# Fitting a minibinder to a metallophosphoesterase

The surface this binder covers is a patchwork of loops, strands and parts of helices, with aromatic, aliphatic and charged side chains among them. It belongs to a metallophosphoesterase family protein from Chloroflexota, and the sequence used here may be just one domain of that protein.

The target sequence: MRTSRQTPPKPGPTISSLTSPPAAIPTSLNPQYNFPYKRDSIAMRTLIVSDIHSNIVAFDAVIRDAKARGPVDIIWSLGDIVGYGPHPNECLDTLRGFEHVAIAGNHDLGSIGAIYLGMFNEEAAIACEWNGEQLSPDNRAYLEGLPRVVQQGEFTLAHGSLRDPVWEYLIHEEAARASFALLETPFLLIGHSHLPLIFEEIVSAPDAPPRVHSVGRLNHGSLIHLPDNVRLILNPGSVGQPRDGDPRAAYAILDTDARTYTQFRVQYDVESAQKNIRDAGLPLSLAERLAYGL

The starting design, a minibinder of 90 residues: MDSSFEPISPADEMFFLLLDLMRAIARGREFGIERLAELFQQLNPDDFQELARMLDASGMSRAAELIQELKNNRRSDDEIIDALREFVRR

This is the structural model for those sequences.
């Protein structure tokens, strides 16, 4: 069963500049939604990461921690592989060494000049420009080719939201409702806010008034059993720049055979990551904040 | 290890709504500005300190100063809305 509740319609035009996910799945998800499509993947353990932000020290720690817990068959990156930190090529090379799926985040697009840097705060814009200057031609081309929305079986992947994949922070019920209305799969995975989060679609009577969305933060060890007839939006938090007051790198493991999504935090060498930022000449606040998970 | 959840704090919600409001795509629509005013009136002193610290840590010291000034000088919802609009326009 997906999240705890309700049905959306067909792909809307506001999912936008990407082709709408195929409506291979009718929205007949109530009561007790049935997902009439076959699961897309064989039994797999997927490492879910988001907002790596050129922090190779954190990303390496996440990979080691995930491998210590079991096989890592594939990585799903929910965007912002680069930006803020000083090691974009190392993070991209590491990700590209795995079987993986990746989507673009705003810092990925900003770093390659695909979106206007004036929309970023000052430190983020400086880091995007700097990251863009560091990119090898091959890694720049890789980022240029990233889609903004991807469907992988029961999952849709987007960085911010379905309403605005590049910029929207999906952190409250109104934003979640807007994305559920556009969602054509049981589950949506997002990043961007750097907060581990869960939203649940609550089933109401047919043709009933507005849905109520459950909102919560996920902690280290939070285990979500993926429901068969309820839809979820999930955010694994940030690998490279946590913002929930916990400086440990955040990630999740999806086990499609067990149908679980488990949130994790792993300690990494924050001091080395801070030194890397200082040595690159990036704004010092970008180093300082890592110790506090801000 | 359970599935218990903690709610998103008012400071977190306000922080991200402020970020959305400051972007060009949200600026002309005042999306979320009424919610910001409601949240502002509901914040306790610890929430205000956390929000100001988050803004300052993100390089948004002008926004942090605005939040502290609005807290220190009791404001109606309309006054908060007007101050946020004026801040965003700069």
């Amino acid at each position: 069963m997906r999240t705890s509740r309700q049905t959306p319609p067909k792909p809307g035009p506001t999912i936008s500049s990407l082709t709408s996910p195929p409506a291979a799945i009718p929205t007949s998800l109530n009561p007790q939604y049935n997902f009439p499509y076959k699961r897309d993947s064989i039994a797999m353990r997927t490492l879910i990461v988001s907002d790596i932000h050129s922090n190779i020290v954190a990303f390496d720690a996440v990979i080691r921690d995930a491998k210590a817990r079991g096989p890592v068959d594939i990585i799903w990156s929910l965007g912002d592989i680069v930006g803020y930190g000083p090691h974009p090529n190392e993070c991209l090379d590491t990700l590209r060494g795995f079987e993986h799926v990746a989507i673009a985040g705003n810092h990925d697009l900003g770093s390659i000049g695909a979106i206007y840097l004036g929309m970023f705060n000052e430190e983020a814009a400086i880091a995007c420009e700097w990251n863009g200057e560091q990119l090898s031609p091959d890694n720049r081309a890789y980022l240029e080719g990233l889609p903004r929305v991807v469907q992988q079986g029961e999952f849709t992947l987007a960085h911010g939201s379905l309403r605005d994949p590049v910029w929207e922070y999906l952190i409250h019920e109104e934003a979640a409702r807007a994305s559920f209305a556009l969602l054509e799969t049981p589950f949506l995975l997002i990043g961007h806010s750097h907060l581990p989060l869960i939203f649940e679609e609550i089933v109401s009577a047919p043709d009933a008034p507005p849905r109520v969305h459950s909102v919560g933060r996920l902690n280290h060890g939070s285990l979500i059993h993926l429901p068969d007839n309820v839809r979820l939006i999930l955010n694994p938090g940030s690998v490279g720049q946590p913002r929930d007051g916990d400086p440990r790198a955040a990630y999740a493991i999806l086990d499609t055979d067990a149908r679980t999504y488990t949130q994790f935090r792993v300690q990494y060498d924050v001091e080395s990551a801070q030194k890397n930022i200082r040595d690159a000449g990036l704004p010092l606040s970008l180093a300082e904040r890592l110790a506090y998970g801000l | 290890m359970d599935s218990s959840f903690e709610p998103i704090s008012p400071a977190d919600e306000m922080f991200f709504l402020l970020l959305d409001l400051m972007r060009a795509i949200a600026r002309g629509r005042e999306f979320g500005i009424e919610r910001l005013a409601e949240l502002f009136q509901q914040l306790n002193p610890d929430d205000f300190q956390e929000l100001a610290r988050m803004l300052d840590a993100s390089g948004m010291s002008r926004a942090a100063e605005l939040i502290q000034e609005l807290k220190n000088n009791r404001r109606s919802d309309d006054e908060i809305i007007d101050a946020l609009r004026e801040f965003v326009r700069r």

Each variant is built on the best design so far, called the template, and compared with it. Substitutions are always in the binder. All structures and outcomes come from computational modelling and scoring of the interface, with nothing measured in the lab.

## The first and third helices

What does Leu19Tyr + Ile25Val do to the starting design? Both positions lie in the first helix, and their original contacts are unknown because the starting binder cannot be placed reliably on the target. The variant underperforms in silico and is set aside. Its placement is also uncertain, so no contacts explain the result, and the larger aromatic side chain at 19 cannot be judged apart from the smaller one at 25.

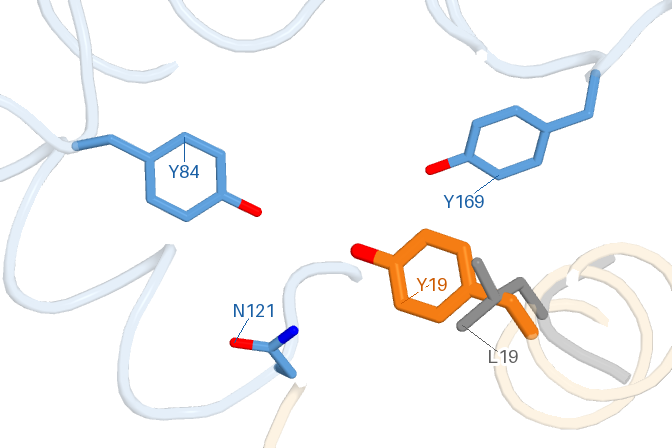
Leu19Tyr near target Tyr84, Asn121 and Tyr169, with the old side chain in gray, the new one in orange and target residues in blue. The close-ups each come from a single predicted structure, whose polar contacts are dashed; the discussion ignores those that don't recur across predictions.

Does Ala57Ile, in the third helix, make a difference? It replaces a small side chain, whose partners are likewise unknown, with a branched hydrophobic one. The variant is about level by the score, so the starting design remains the template. Ile57 rests against target Arg289 and Leu294, but this nonpolar contact apparently adds too little to matter.

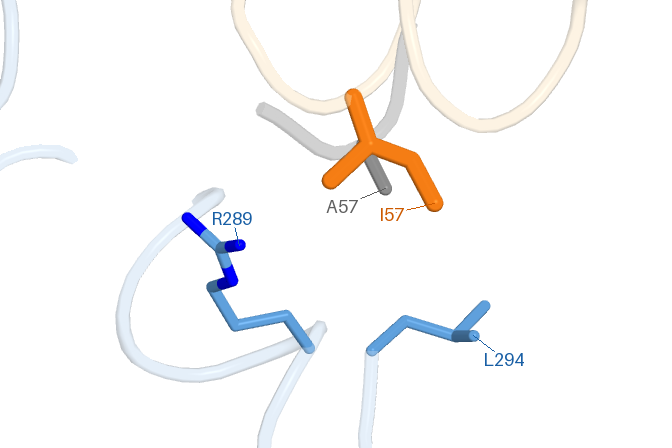
Ala57Ile with target Arg289 and Leu294.

What about the next position along, with Ser58Asp? Ser58 has no contacts that can be assigned in the starting design. The modelled interface improves, and Asp58 enters the template. The new side chain forms a salt bridge with target Arg289 and a hydrogen bond with target Asn121. A carboxylate probably suits this spot because it can accept hydrogen bonds while also countering the arginine's positive charge, which a neutral serine cannot do.

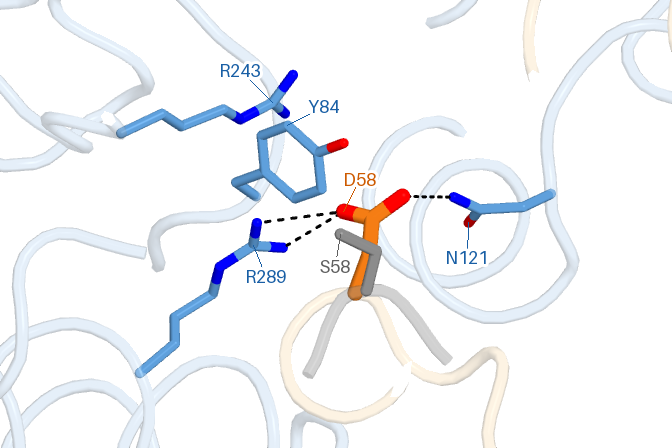
Ser58Asp among target Tyr84, Asn121, Arg243 and Arg289.

How does Asp20Asn + Pro45Asp fare? Asp20, in the first helix, lies against target Tyr169, while Pro45, in the third, has no lasting contact with the target. This variant outperforms the template in silico, and both substitutions are kept.

Asn20 stays against Tyr169 and adds a hydrogen bond to its backbone, whereas Asp45 finds no regular partner. Target Ile171 also changes company, gaining binder Ile8 and Leu17 and losing binder Glu13. An amide can donate a hydrogen bond where a carboxylate cannot, which makes Asn20 a plausible contributor. Replacing a helical proline could matter too, so neither substitution can take sole credit.

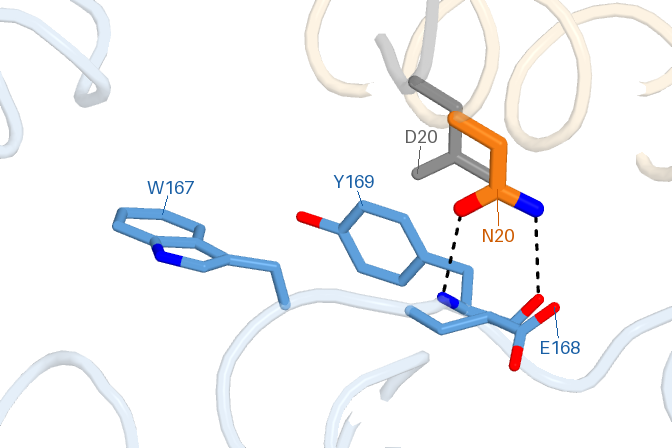
Asp20Asn beside target Trp167, Glu168 and Tyr169.

## The loop after the first helix

What happens with Phe31Asp? The phenylalanine sits in a binder loop and does not consistently touch the target. The variant is superior by the score and becomes the template. The contacts do not explain this, since all that Asp31 acquires is proximity to target Glu168, a like charge that should be unfavorable. The loop may simply be better served by a polar residue, but that is a guess.

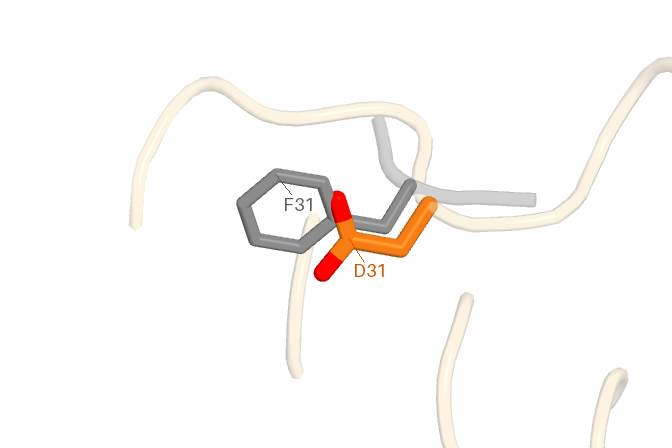
Phe31Asp, with no target residue near enough to be drawn.

## The face of the first helix

Can Phe16Val put a compact side chain in place of an aromatic ring? In the template, Phe16 nestles among target Tyr169, Ile171, Ser193 and Leu195. The modelled interface deteriorates sharply, and Phe16 stays. With valine, the binder no longer has a dependable predicted position. The likely reason is that a short side chain cannot fill the largely hydrophobic space the ring occupies, and valine's branching near the backbone is also less suited to a helix.

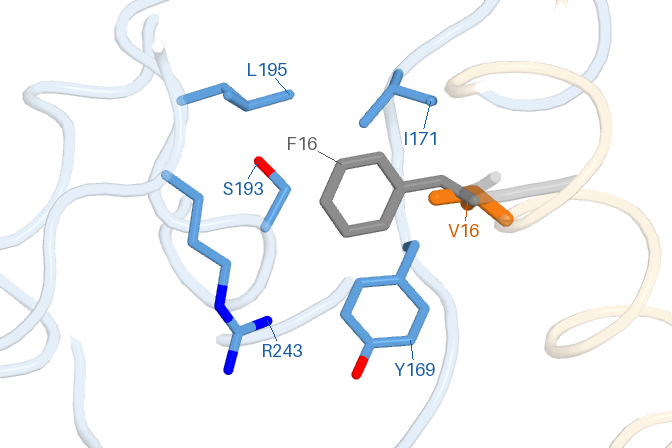
Phe16Val with target Tyr169, Ile171, Ser193 and Leu195.

And Glu13Asn, about a helical turn earlier? Glu13 leans on target His172. The variant is far inferior by the score and is dropped. The model cannot settle on a placement, leaving no new contacts to inspect. Asparagine is shorter, uncharged and less inclined to form a helix, so the loss could reflect reach, charge or the stability of the helix itself.

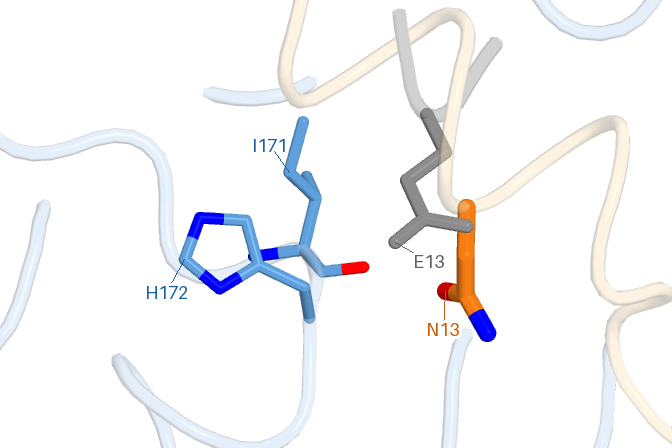
Glu13Asn next to target Ile171 and His172.

How does Phe16Leu compare with the template? Leucine is longer than valine and comfortable in helices, and it takes the ring's place against target Tyr169, Ile171, Ser193 and Leu195. It underperforms by a wide margin in silico, leaving the template unchanged.

Leu16 reaches the same target residues, and binder Asp58 regains a hydrogen bond to target Asn121 that had lapsed in the template. However, binder Ile8 loses target Ile171, and binder Glu13 loses target His172. Touching the same neighbors does not guarantee the same fit. The broad, flat ring probably fills the site in a way that also keeps nearby binder residues seated.

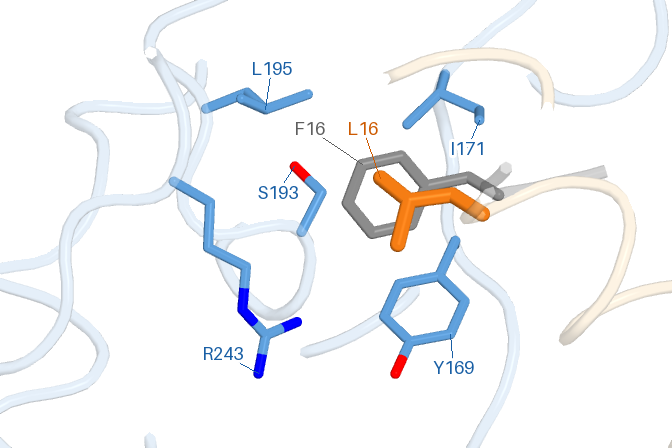
Phe16Leu with target Tyr169, Ile171, Ser193 and Leu195.

## The N-terminal loop and the helix beside it

What comes of Ile8Leu + Asn20Met? Ile8, in the binder's N-terminal loop, touches target Ile171, Leu197 and Gly216, while Asn20 lies against target Tyr169 and hydrogen bonds to its backbone. The variant is much inferior by the score, and neither substitution is kept. No trustworthy arrangement of the complex emerges. Methionine cannot reproduce the amide's hydrogen bonding, and leucine branches differently from isoleucine, so either change or both could be responsible.

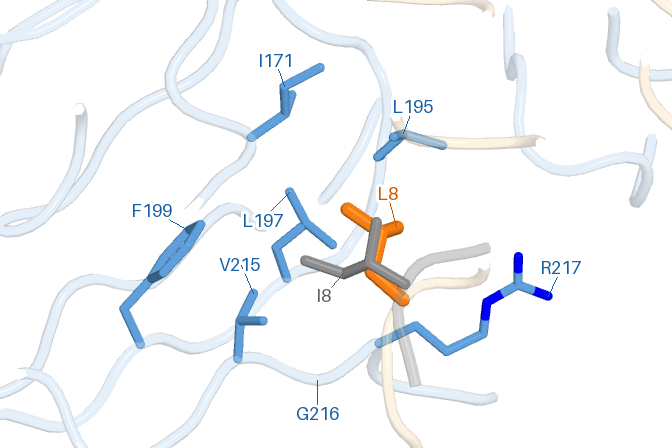
Ile8Leu among target Ile171, Leu195, Leu197, Phe199 and Gly216.

Where does Glu6Leu + Ser61Arg lead? Glu6, in the same loop, holds target Arg217 through a salt bridge and a hydrogen bond between their backbones. Ser61, in the fourth helix, has no persistent target contact. The modelled interface improves, and both substitutions pass into the template.

Leu6 preserves the backbone hydrogen bond and trades the salt bridge for packing against Arg217, while Arg61 gains no stable partner. Arginine has a long hydrocarbon stem that can suit a leucine, and exposed salt bridges are often worth little. That may account for the gain, although an indirect effect of Arg61 cannot be excluded.

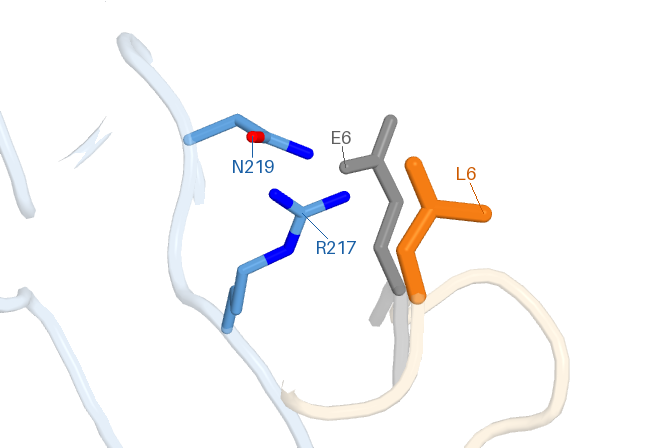
Glu6Leu beside target Arg217 and Asn219.

What is the effect of Leu6Asp + Phe16Tyr? Leu6 runs alongside target Arg217, bonded backbone to backbone, and Phe16 occupies the site lined by target Tyr169, Ile171, Ser193 and Leu195. In silico the pair underperforms badly, so the template stands. The binder's position becomes too uncertain to read contacts from. Aspartate gives up leucine's nonpolar surface and tyrosine brings a hydroxyl into a mostly hydrophobic site, and either might contribute.

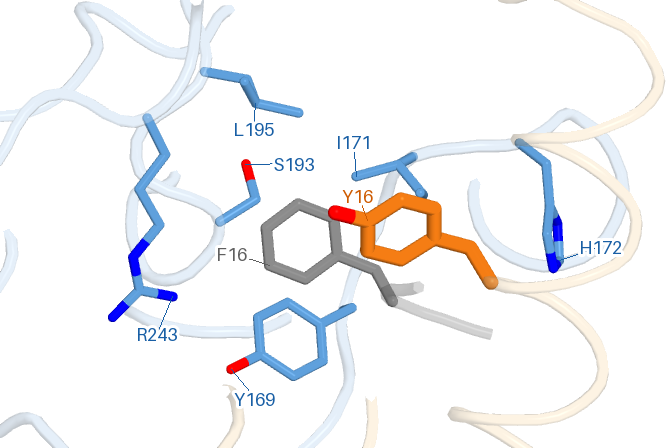
Phe16Tyr with target Tyr169, Ile171, His172, Ser193 and Leu195.

## Around target Tyr169, Arg289 and Arg217

How does the tyrosine behave in another pairing, Phe16Tyr + Ala57Ile? Phe16 has its usual neighbors around target Tyr169 and Leu195, and the backbone of Ala57 now makes a hydrogen bond to target Arg289. The result is inferior by the score and is not carried forward.

Tyr16 retains the ring's contacts and adds a hydrogen bond to the backbone of target Ser193. Ile57 meets target Arg289 and Leu294, but its backbone hydrogen bond is gone. The new bond at 16 may not repay the cost of taking a hydroxyl out of water. The isoleucine, though neutral in the starting design, may also carry a cost in this template.

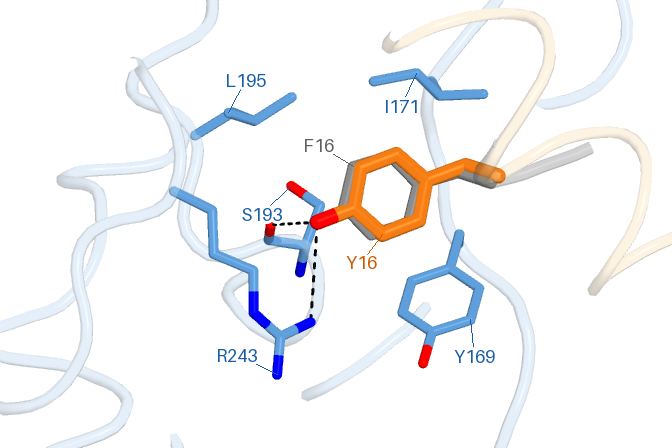
Phe16Tyr, from the pairing with Ala57Ile, among target Tyr169, Ile171, Ser193 and Leu195.

What if both changes fall in the first helix, as in Phe16Tyr + Asn20Met? Both original residues touch target Tyr169, and Asn20 also bonds to its backbone. The modelled interface deteriorates greatly, and the template is retained.

Tyr16 again bonds to the backbone of target Ser193, while Met20 touches Tyr169 without a hydrogen bond. Binder Asp12 gains a salt bridge with target Arg217, and target Ile171 exchanges binder Ile8 and Leu17 for Glu13. This reverses the rearrangement seen when Asn20 arrived, suggesting that its hydrogen bond helps position the helix, though the tyrosine's share of the loss cannot be separated out.

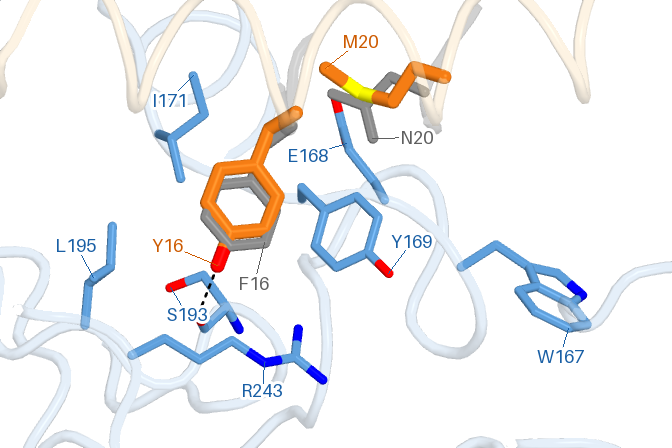
Phe16Tyr + Asn20Met with target Trp167, Tyr169, Ile171, Ser193 and Leu195.

What does Asp58Ser do, restoring the original residue in the third helix? In the template, Asp58 forms a salt bridge with target Arg289. The reversion underperforms in silico, so the aspartate remains. Ser58 only grazes target Asn121, and the hydrogen bond from binder Ala57's backbone to Arg289 disappears along with the salt bridge. Aspartate is thus favored over serine in two different backgrounds, probably because its charge holds the arginine close to the helix.

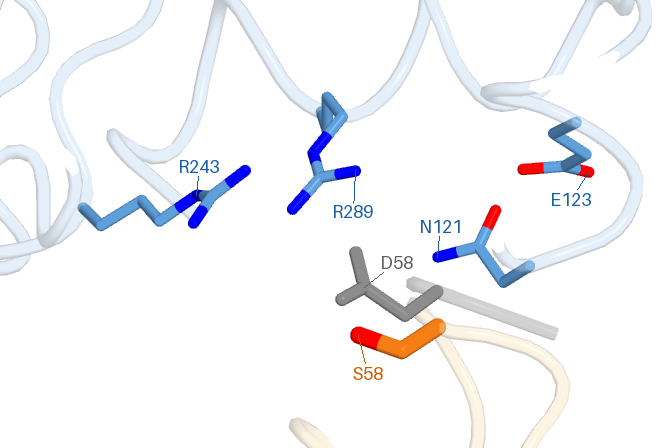
Asp58Ser near target Asn121, Glu123, Arg243 and Arg289.

How does the complex respond to Pro7Leu + Phe16Tyr? The backbone of Pro7, in the N-terminal loop, hydrogen bonds to target Arg217, and Phe16 sits against target Tyr169, Ile171, Ser193 and Leu195. By the score this variant is far inferior, and it is discarded.

The binder shifts on the target, with Leu7 just brushing Arg217. Tyr16 keeps the ring's contacts and bonds to the Ser193 backbone, but binder Phe5 leaves target Ile224 and binder Asp12 leaves target Leu195. Proline's rigidity may keep the loop aligned with the target strand, although the tyrosine again prevents a clean attribution.

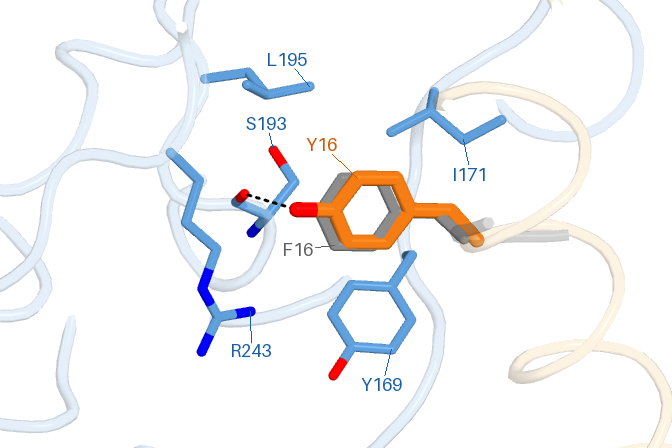
Phe16Tyr, from the pairing with Pro7Leu, among target Tyr169, Ile171, Ser193 and Leu195.

## The interface as a whole

The best design carries Glu6Leu + Asp20Asn + Phe31Asp + Pro45Asp + Ser58Asp + Ser61Arg. It far outperforms the starting design in silico, and its interface is predicted with confidence.

Its sequence: MDSSFLPISPADEMFFLLLNLMRAIARGREDGIERLAELFQQLNDDDFQELARMLDADGMRRAAELIQELKNNRRSDDEIIDALREFVRR

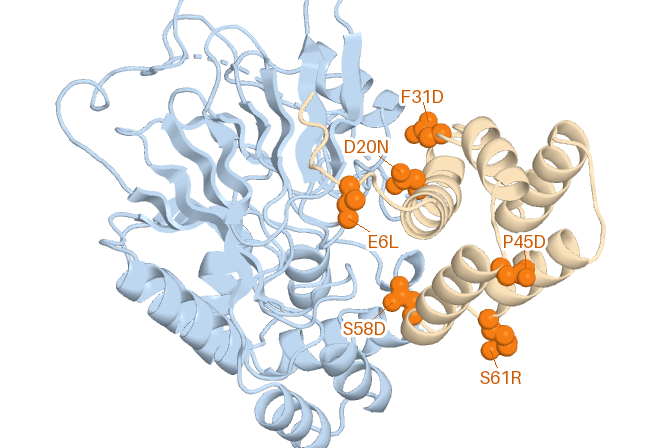
The final complex, with the target in pale blue, the binder in pale orange and side chains that differ from the start as orange spheres.

At the center of this surface, the predictions favor a phenylalanine at binder position 16, set among target Tyr169, Ile171, Ser193 and Leu195. Around it they favor Glu13 against target His172, aliphatic Ile8 and Leu17 against target Ile171, and an amide at 20 that can bond to the backbone of target Tyr169. Further along the helix, binder Arg23 meets target Met119 and Trp167, and binder Arg27 pairs with target Asp164, though no variant tests either.

Away from the center, the clearest preference is for an aspartate at 58 facing target Arg289. The favored N-terminal loop holds target Arg217 through the backbones of Leu6 and Pro7 and lays Phe5 on target Val215, Leu218 and Ile224. The evidence for positions 6, 7, 8 and 20 comes only from paired substitutions, and Asp31 is favored without an evident reason in the contacts.

The same predictions argue against valine or leucine at 16, asparagine at 13 and serine at 58. Tyrosine at 16 is never tried alone, but every pairing that includes it loses ground, even when it gains a hydrogen bond. Pairings that give up Pro7 or Asn20 also fare poorly, so the modelled preference is for a well-fitted phenyl ring with the surrounding backbone hydrogen bonds left intact.